# Substitutions in a minibinder against a YecA family protein

The target is a YecA family protein from Cellvibrionales.

Target sequence: MAYSTDIVTFDSLQALFLDLNVDVTPSMFHGFVCGLLIRRGIDESQVFRKLEKWLLLSSEQRDILRECLYGYQDVVNNDLRDINYGFHPLLPSDHKPLNAKLNELANWCKHFLSGLTEIWDSQFETTEDTVEALKDLVEVTNVSLDTEVGGEGDFEYLLEHVRILVQVIYSDLHQSD

Starting binder sequence: MSNKFKALKREFRAEMKLSLLEILLEMDAEGMTPEDKPLFKQLFEDFFDEIAGINDPEDLEDFFEKFEELVEELKK

The predicted pose of the binder on its target:
């Protein structure tokens, strides 16, 4: 099928969004979906309704995107659940310029928080650890605005920090499992 | 052109969601009740829905200024 691809990579998602004329990056998209899925209880139709609303899709764009993203939610859920800490934000490849990678990490965090806010309700119970993790993620969203990060080592440290923060939040929201 | 305007709307929506989250996180620190969280979320959902109906860049800019004023008042 023309749009039925294995859309788990940055480049394949970027190609899809260019073809659909939807102006979002794969990092923005992956972050938002991770935010929607960080807590259990949202089904695929709810995820897609929120994506449709966020992306302001036409009927044609919606139908194409639904077909191309079949099973994507399961892929993201499996990554979030990986007990061997295999979860990684979807980011530009390591060869890309440092500022591009930092900007997309900030974009990932911003859209992760946006997706999480979509599922925030009166039953959203948080610990002090989760509140602090969320505040730290908010600070990462500001990196491209006011921080001169010194090099690739600082990027890798920040990325590892984000991965840990996401795991703290996930574990807290699933501690009754 | 329409895509650029849609992208701007998406960016404002993301900024508004981040602002809502920051307010919700501060409510726990400020001693607001759990019942206040649904009220703030509903208020922001009304703003989120209003963006969808805006078709003019000047009106969108005015809307964002109004939203920024609301956030400043809520942070008092």
């Amino acid at each position: 099928m023309a749009y039925s691809t294995d859309i788990v990579t940055f480049d394949s998602l970027q190609a899809l969004f260019l073809d659909l004329n939807v102006d979002v990056t794969p990092s923005m998209f992956h972050g938002f979906v991770c935010g929607l899925l960080i807590r259990r209880g949202i089904d695929e139709s709810q995820v897609f309704r929120k994506l449709e609303k966020w992306l302001l899709l036409s009927s044609e764009q919606r139908d194409i995107l639904r077909e191309c993203l079949y099973g994507y939610q399961d892929v993201v859920n499996n990554d979030l659940r990986d007990i061997n800490y295999g979860f990684h934000p979807l980011l530009p490849s390591d060869h890309k310029p440092l500022n591009a990678k930092l900007n997309e990490l900030a974009n990932w965090c911003k859209h992760f928080l946006s997706g999480l806010t979509e599922i925030w309700d009166s039953q959203f119970e948080t610990t002090e650890d989760t509140v602090e993790a969320l505040k730290d993620l908010v600070e990462v969203t500001n990196v491209s605005l006011d921080t001169e990060v010194g090099g690739e080592g600082d990027f890798e440290y920040l990325l590892e920090h984000v991965r840990i923060l996401v795991q703290v939040i996930y574990s807290d929201l699933h501690q009754s499992d | 052109m329409s895509n650029k305007f849609k992208a701007l709307k998406r960016e404002f929506r993301a900024e508004m969601k981040l602002s809502l989250l920051e307010i919700l996180l501060e409510m726990d620190a400020e001693g607001m009740t759990p019942e206040d969280k649904p009220l703030f979320k509903q208020l922001f959902e009304d703003f989120f829905d209003e963006i969808a109906g805006i078709n003019d860049p000047e009106d969108l800019e005015d809307f964002f200024e109004k939203f920024e004023e609301l956030v400043e008042e809520l942070k008092k």

All structures and effects described here are computed predictions, not measurements.

## Contacts along the first two helices

The first mutant is Glu15Asn + Pro38Ala. In the binder's first helix, Glu15 forms a salt bridge with target Lys110; in the second, Pro38 grazes target Ser122. The pair is expected to enhance affinity and becomes the baseline. Asn15 hydrogen-bonds to Lys110, while Ala38 settles against target Asp121 and Ser122. A closer fit to this loop may contribute, although neither substitution is tested alone.

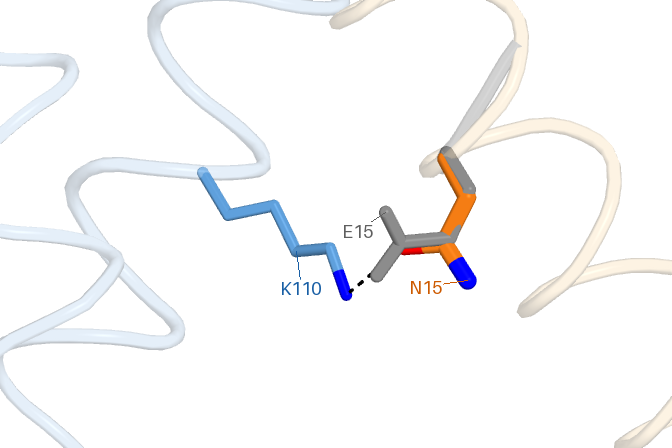
Glu15Asn beside target Lys110, with the old side chain gray, the new one orange and target residues blue. The close-ups each come from a single predicted structure, whose polar contacts are dashed; the text follows the consensus of the predictions, so the two can differ.

Leu24Val + Ala38Gly shortens the new alanine and a first-helix leucine that rests against target Trp120. The result is a poorer predicted binder. Val24 still meets Trp120, but Gly38 only brushes Ser122. Lost packing and the weaker helix propensity of both replacements are plausible causes.

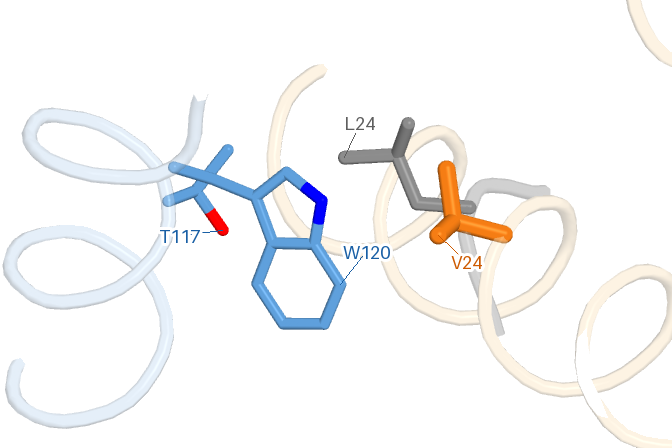
Leu24Val with target Thr117 and Trp120.

In Leu21Phe + Asp49Ser, the original leucine lies against target Leu113 and Trp120, and the aspartate pairs with target Lys53. Predicted affinity falls. Phe21 extends to target Leu116, Thr117 and Leu134, but binder Leu18, Leu20 and Leu25 each lose a contact, and Ser49 forms no bridge. The ring may displace its neighbors, or the missing charge may be responsible.

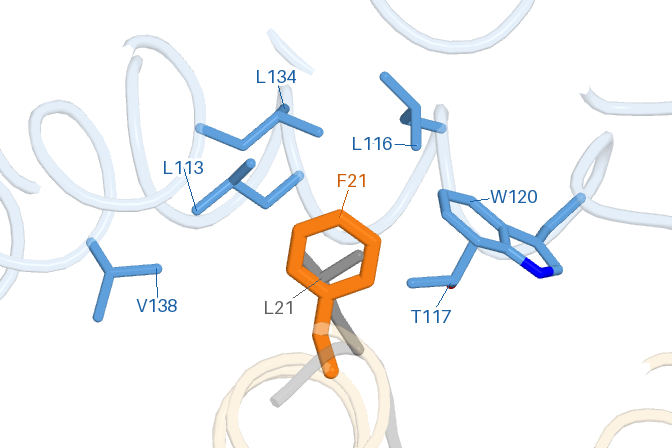
Leu21Phe among target Leu113, Leu116, Thr117, Trp120, Leu134 and Val138.

Asn3Lys + Asn15Met replaces two hydrogen-bonding residues: Asn3 engages the side chain and backbone of target Asn21, and Asn15 engages target Lys110. This mutant is expected to reduce affinity. Lys3 reaches target Asp23 and still bonds to Asn21, though not to its backbone, while Met15 makes no lasting contact. Short amides seem better matched to these polar partners.

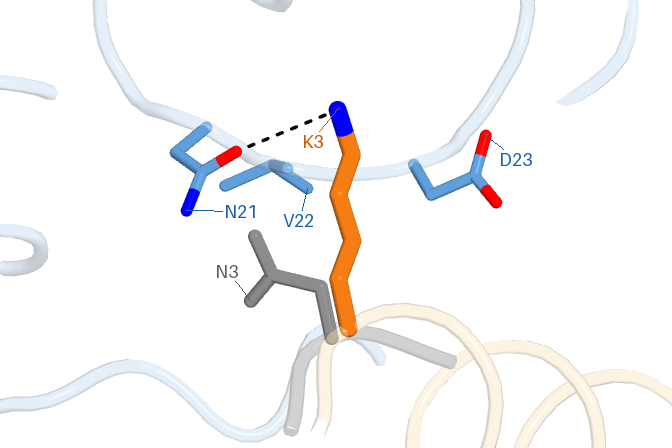
Asn3Lys near target Asn21, Val22 and Asp23.

Asn3Ala + Arg10Lys again alters the partner of target Asn21, along with an arginine that lies against target Val24, Trp54 and Leu55 and bonds to the Leu55 backbone. Here the predicted loss of affinity is large. Ala3 disengages, and Lys10 stays beside Trp54 and Leu55 but bonds to the backbone of target Asp23 instead. Together, the changes probably loosen this end of the helix.

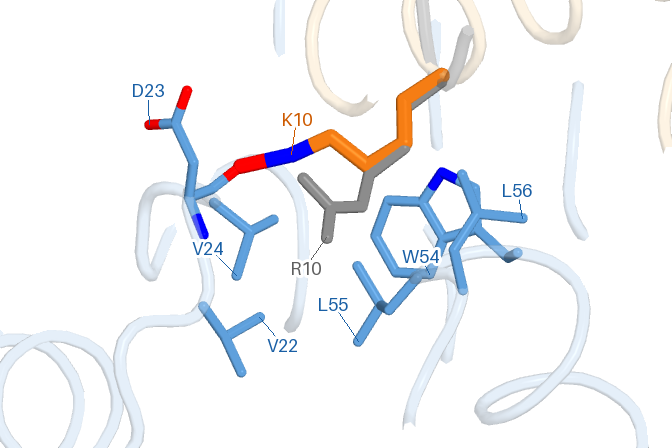
Arg10Lys with target Val22, Asp23, Val24, Trp54, Leu55 and Leu56.

## Around target Thr117 and Trp120

Leu21Phe + Leu24Val combines earlier substitutions at two leucines flanking target Trp120. It is a poorer predicted binder than the baseline. Val24 retains that contact, whereas Phe21 leaves it and lies against target Leu113, Leu116 and Leu134. Both substitutions have now accompanied a decline with different partners, suggesting that leucine's shape suits this surface.

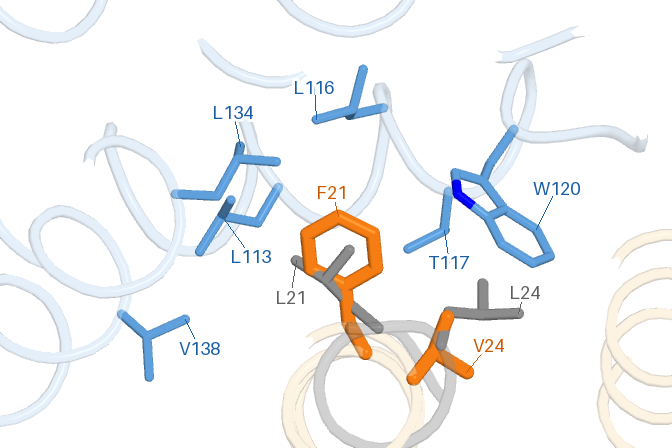
Leu21Phe + Leu24Val with target Leu113, Leu116, Thr117, Trp120, Leu134 and Val138.

Lys17His + Ala29Glu changes two first-helix residues. Lys17 runs along target Ser114 and Thr117 and forms a salt bridge with Glu118, while Ala29 has no regular partner. The combination is expected to enhance affinity and is adopted as the baseline. His17 preserves the packing and hydrogen-bonds to Ser114 and Glu118, and Glu29 gains a salt bridge with target Lys135. Either the imidazole's polar fit or the added charge pair could explain the gain.

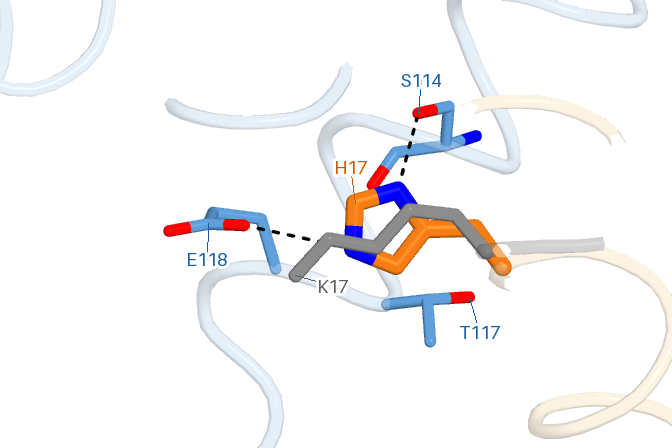
Lys17His against target Ser114, Thr117 and Glu118.

In Arg13Lys + Lys41Leu, the arginine bridges to target Glu118 but sits near the like-charged Lys53. The lysine, in the second helix, touches target Trp120 and bonds to its backbone and that of Glu118. Predicted affinity is essentially unchanged, so the baseline stands. Lys13 only skims Lys53, and Leu41 contacts target Asp121 and Ser122. Reduced repulsion and a new backbone bond from binder Lys37 to target Phe124 may offset the lost interactions.

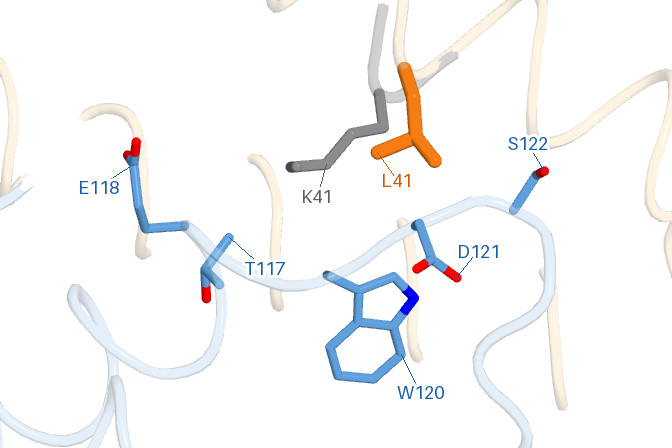
Lys41Leu with target Thr117, Glu118, Trp120, Asp121 and Ser122.

Leu20Trp + Glu45Ile alters a leucine touching target Thr117 and a glutamate with no consistent target contact. A poorer predicted binder results. Trp20 reaches only the same threonine, Ile45 finds no partner, and binder Lys41 loses its bond to the target Glu118 backbone. The added hydrophobic bulk apparently has little to bury itself against.

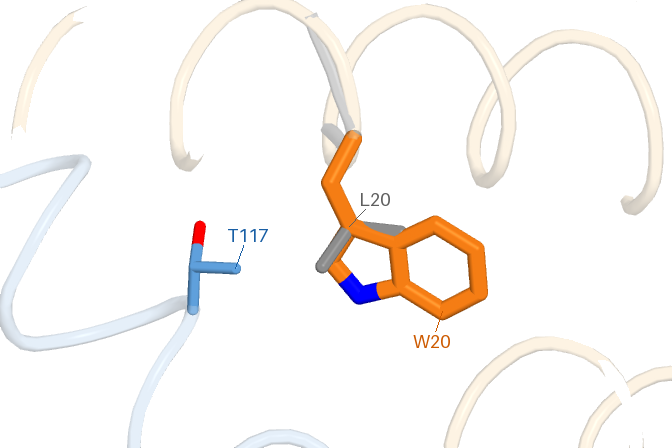
Leu20Trp beside target Thr117.

Asp28Tyr + Pro34Lys + Asp46Gly involves the far end of the first helix and two sites in the second. Asp28 hydrogen-bonds to target Thr126, Pro34 lightly touches target Ser122, and Asp46 stays clear of the target. The three together are expected to enhance affinity and define the new baseline. Tyr28 lies against target Trp120 and Thr126, with hydrogen bonds to Trp120 and the Phe124 backbone. Lys34 forms a salt bridge with target Glu125, while Gly46 remains unengaged. Tyrosine's ring and hydroxyl plausibly suit this mixed aromatic and polar loop, but its contribution is not isolated.

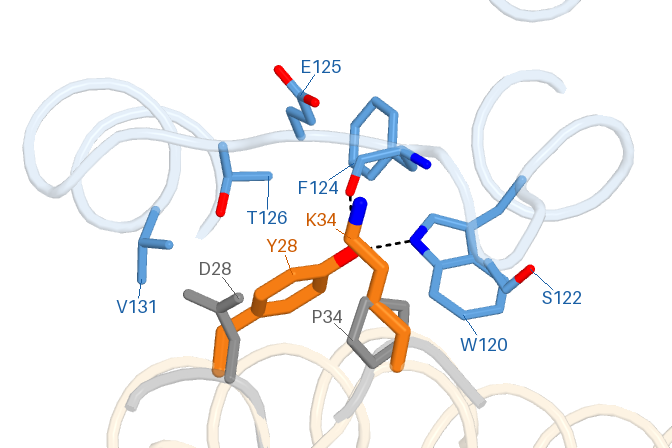
Asp28Tyr + Pro34Lys with target Trp120, Ser122, Phe124, Glu125, Thr126 and Val131.

His17Thr + Lys41Ile replaces the histidine bonded to target Ser114 and Glu118 and the lysine bonded to the target backbone at Thr117, Glu118 and Trp120. The modelled affinity drops. Both replacements touch the target, but neither retains those hydrogen bonds. Since leucine at binder position 41 was tolerated in another combination, the loss of histidine may matter more.

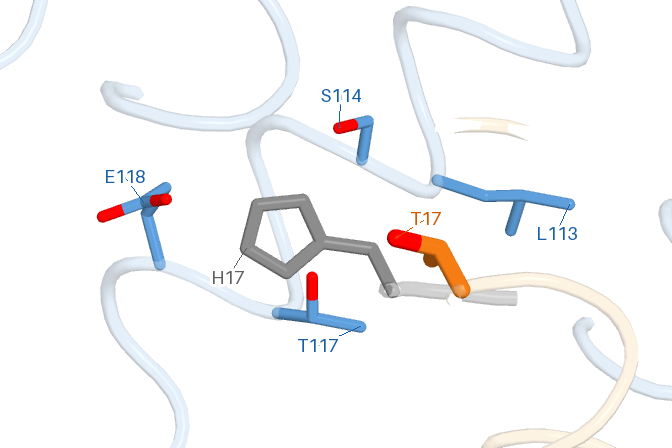
His17Thr with target Leu113, Ser114, Thr117 and Glu118.

## The target surface spanning Lys110 to Val138

In Glu11His + Leu21Ile + Ala38Ser, the leucine contacts target Leu113, while the glutamate merely brushes target Lys110 and the alanine target Trp120 and Ser122. This mutant is expected to reduce affinity. His11 and Ser38 remain marginal, Ile21 loses Leu113, and binder Tyr28 separates from Trp120. Branching close to the backbone at position 21 may disturb how the helix seats.

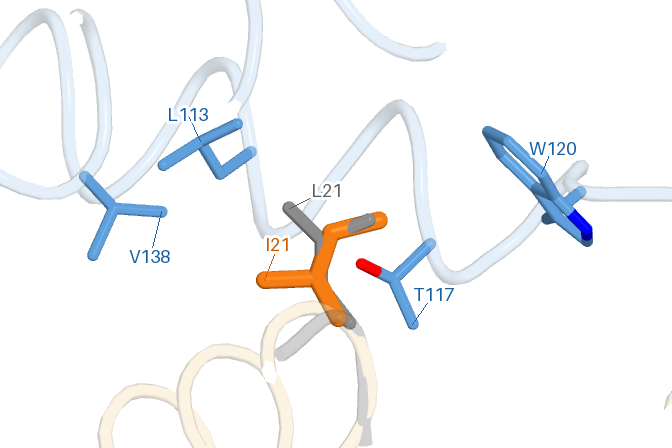
Leu21Ile with target Leu113, Thr117, Trp120 and Val138.

Ala14Pro + Glu29Gln changes an alanine resting against target Lys110 and the glutamate that touches target Val131 and pairs with Lys135. It gives a much poorer predicted binder. Pro14 contacts target Lys110 and His111, Gln29 trades the salt bridge for a hydrogen bond, and distant binder Asn3 loses its bonds to target Asn21. A proline in mid-helix could cause such a long-range disturbance, although the lost charge may also contribute.

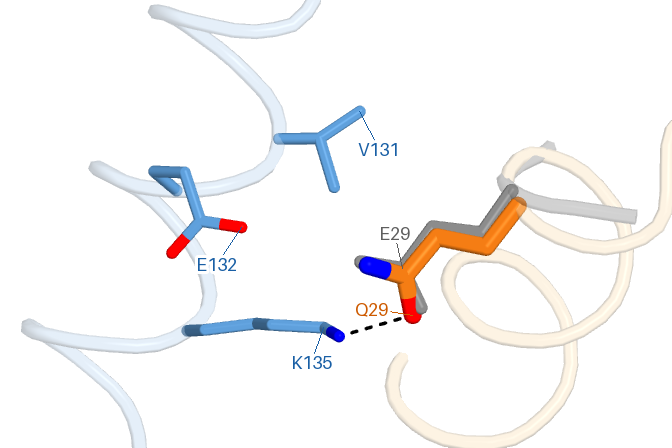
Glu29Gln near target Val131, Glu132 and Lys135.

Glu22Leu + Glu61Asn replaces one glutamate against target Val138 and another in the third helix, outside the interface. Predicted affinity declines. Leu22 keeps the valine contact and Asn61 makes none, while binder Arg10 and Leu25 lose touch with target Leu55 and Lys135, respectively. The contacts at the substituted sites do not explain the result.

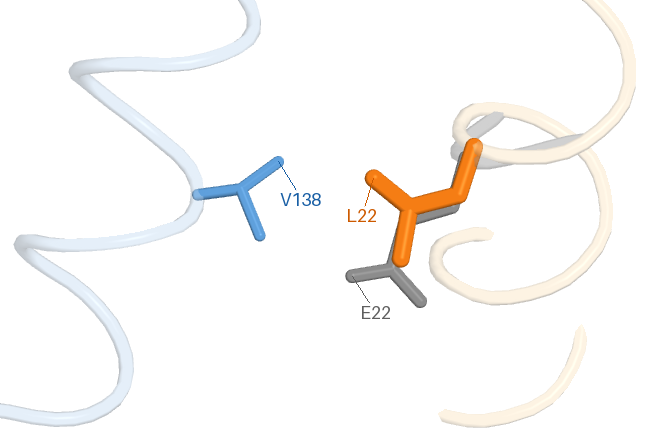
Glu22Leu beside target Val138.

Leu21Val + Leu25Phe shrinks the leucine against target Leu113 and enlarges the one against target Val131, Leu134 and Lys135. The pair is expected to reduce affinity sharply. Both retain their partners and Phe25 adds target Val138, but binder Glu22 loses that valine and binder His17 loses its bond to target Ser114. Redistributing bulk probably shifts the helix from its favored position.

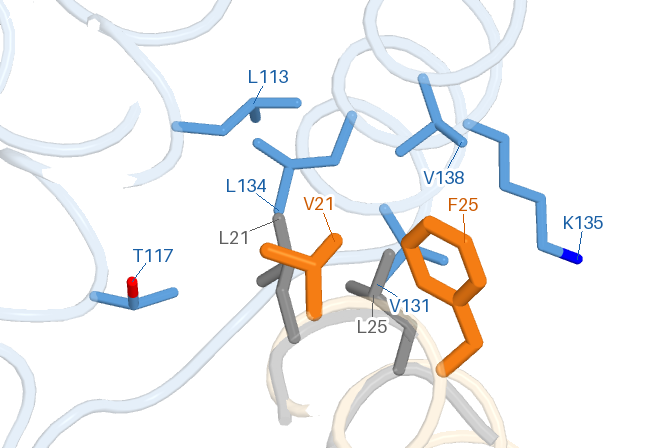
Leu21Val + Leu25Phe with target Leu113, Thr117, Val131, Leu134, Lys135 and Val138.

## The interface as a whole

The best design carries Glu15Asn + Lys17His + Asp28Tyr + Ala29Glu + Pro34Lys + Pro38Ala + Asp46Gly. It is a far better predicted binder than the starting design, and its interface is modelled with confidence.

Final binder sequence: MSNKFKALKREFRANMHLSLLEILLEMYEEGMTKEDKALFKQLFEGFFDEIAGINDPEDLEDFFEKFEELVEELKK

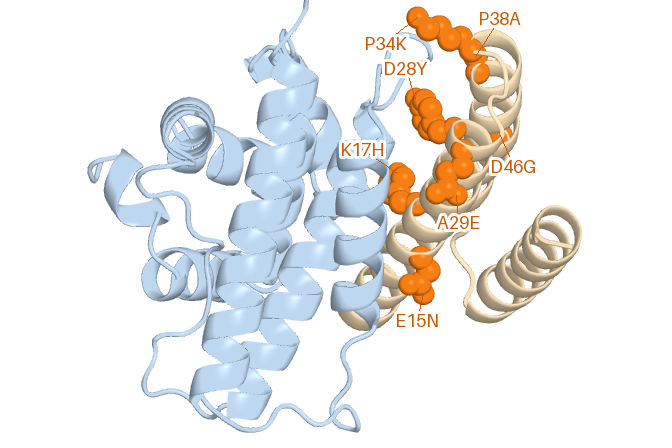
The final complex, with the target pale blue, the binder pale orange and side chains that differ from the start as orange spheres.

Because every mutant combines substitutions, preferences at individual positions remain inferences. The predictions favor an unbroken first helix with leucines at binder positions 20, 21, 24 and 25, covering target Leu113, Thr117, Trp120, Val131 and Leu134. At one end, binder Asn3 and Arg10 supply hydrogen bonds to target Asn21 and Leu55. In the middle, binder Asn15 and His17 provide polar partners for target Lys110, Ser114 and Glu118. At the other end, the favored arrangement has binder Tyr28 against the target Trp120 loop, with binder Glu29 and Lys34 complementing the charges of target Lys135 and Glu125. Binder Lys41 also bonds to this loop's backbone, but appears less essential.

The predictions argue against aromatic or beta-branched replacements for the central leucines, proline within the first helix, and removing the hydrogen-bonding groups at binder positions 3 and 17. They give no support to adding hydrophobic bulk that displaces neighboring contacts or finds no new partner.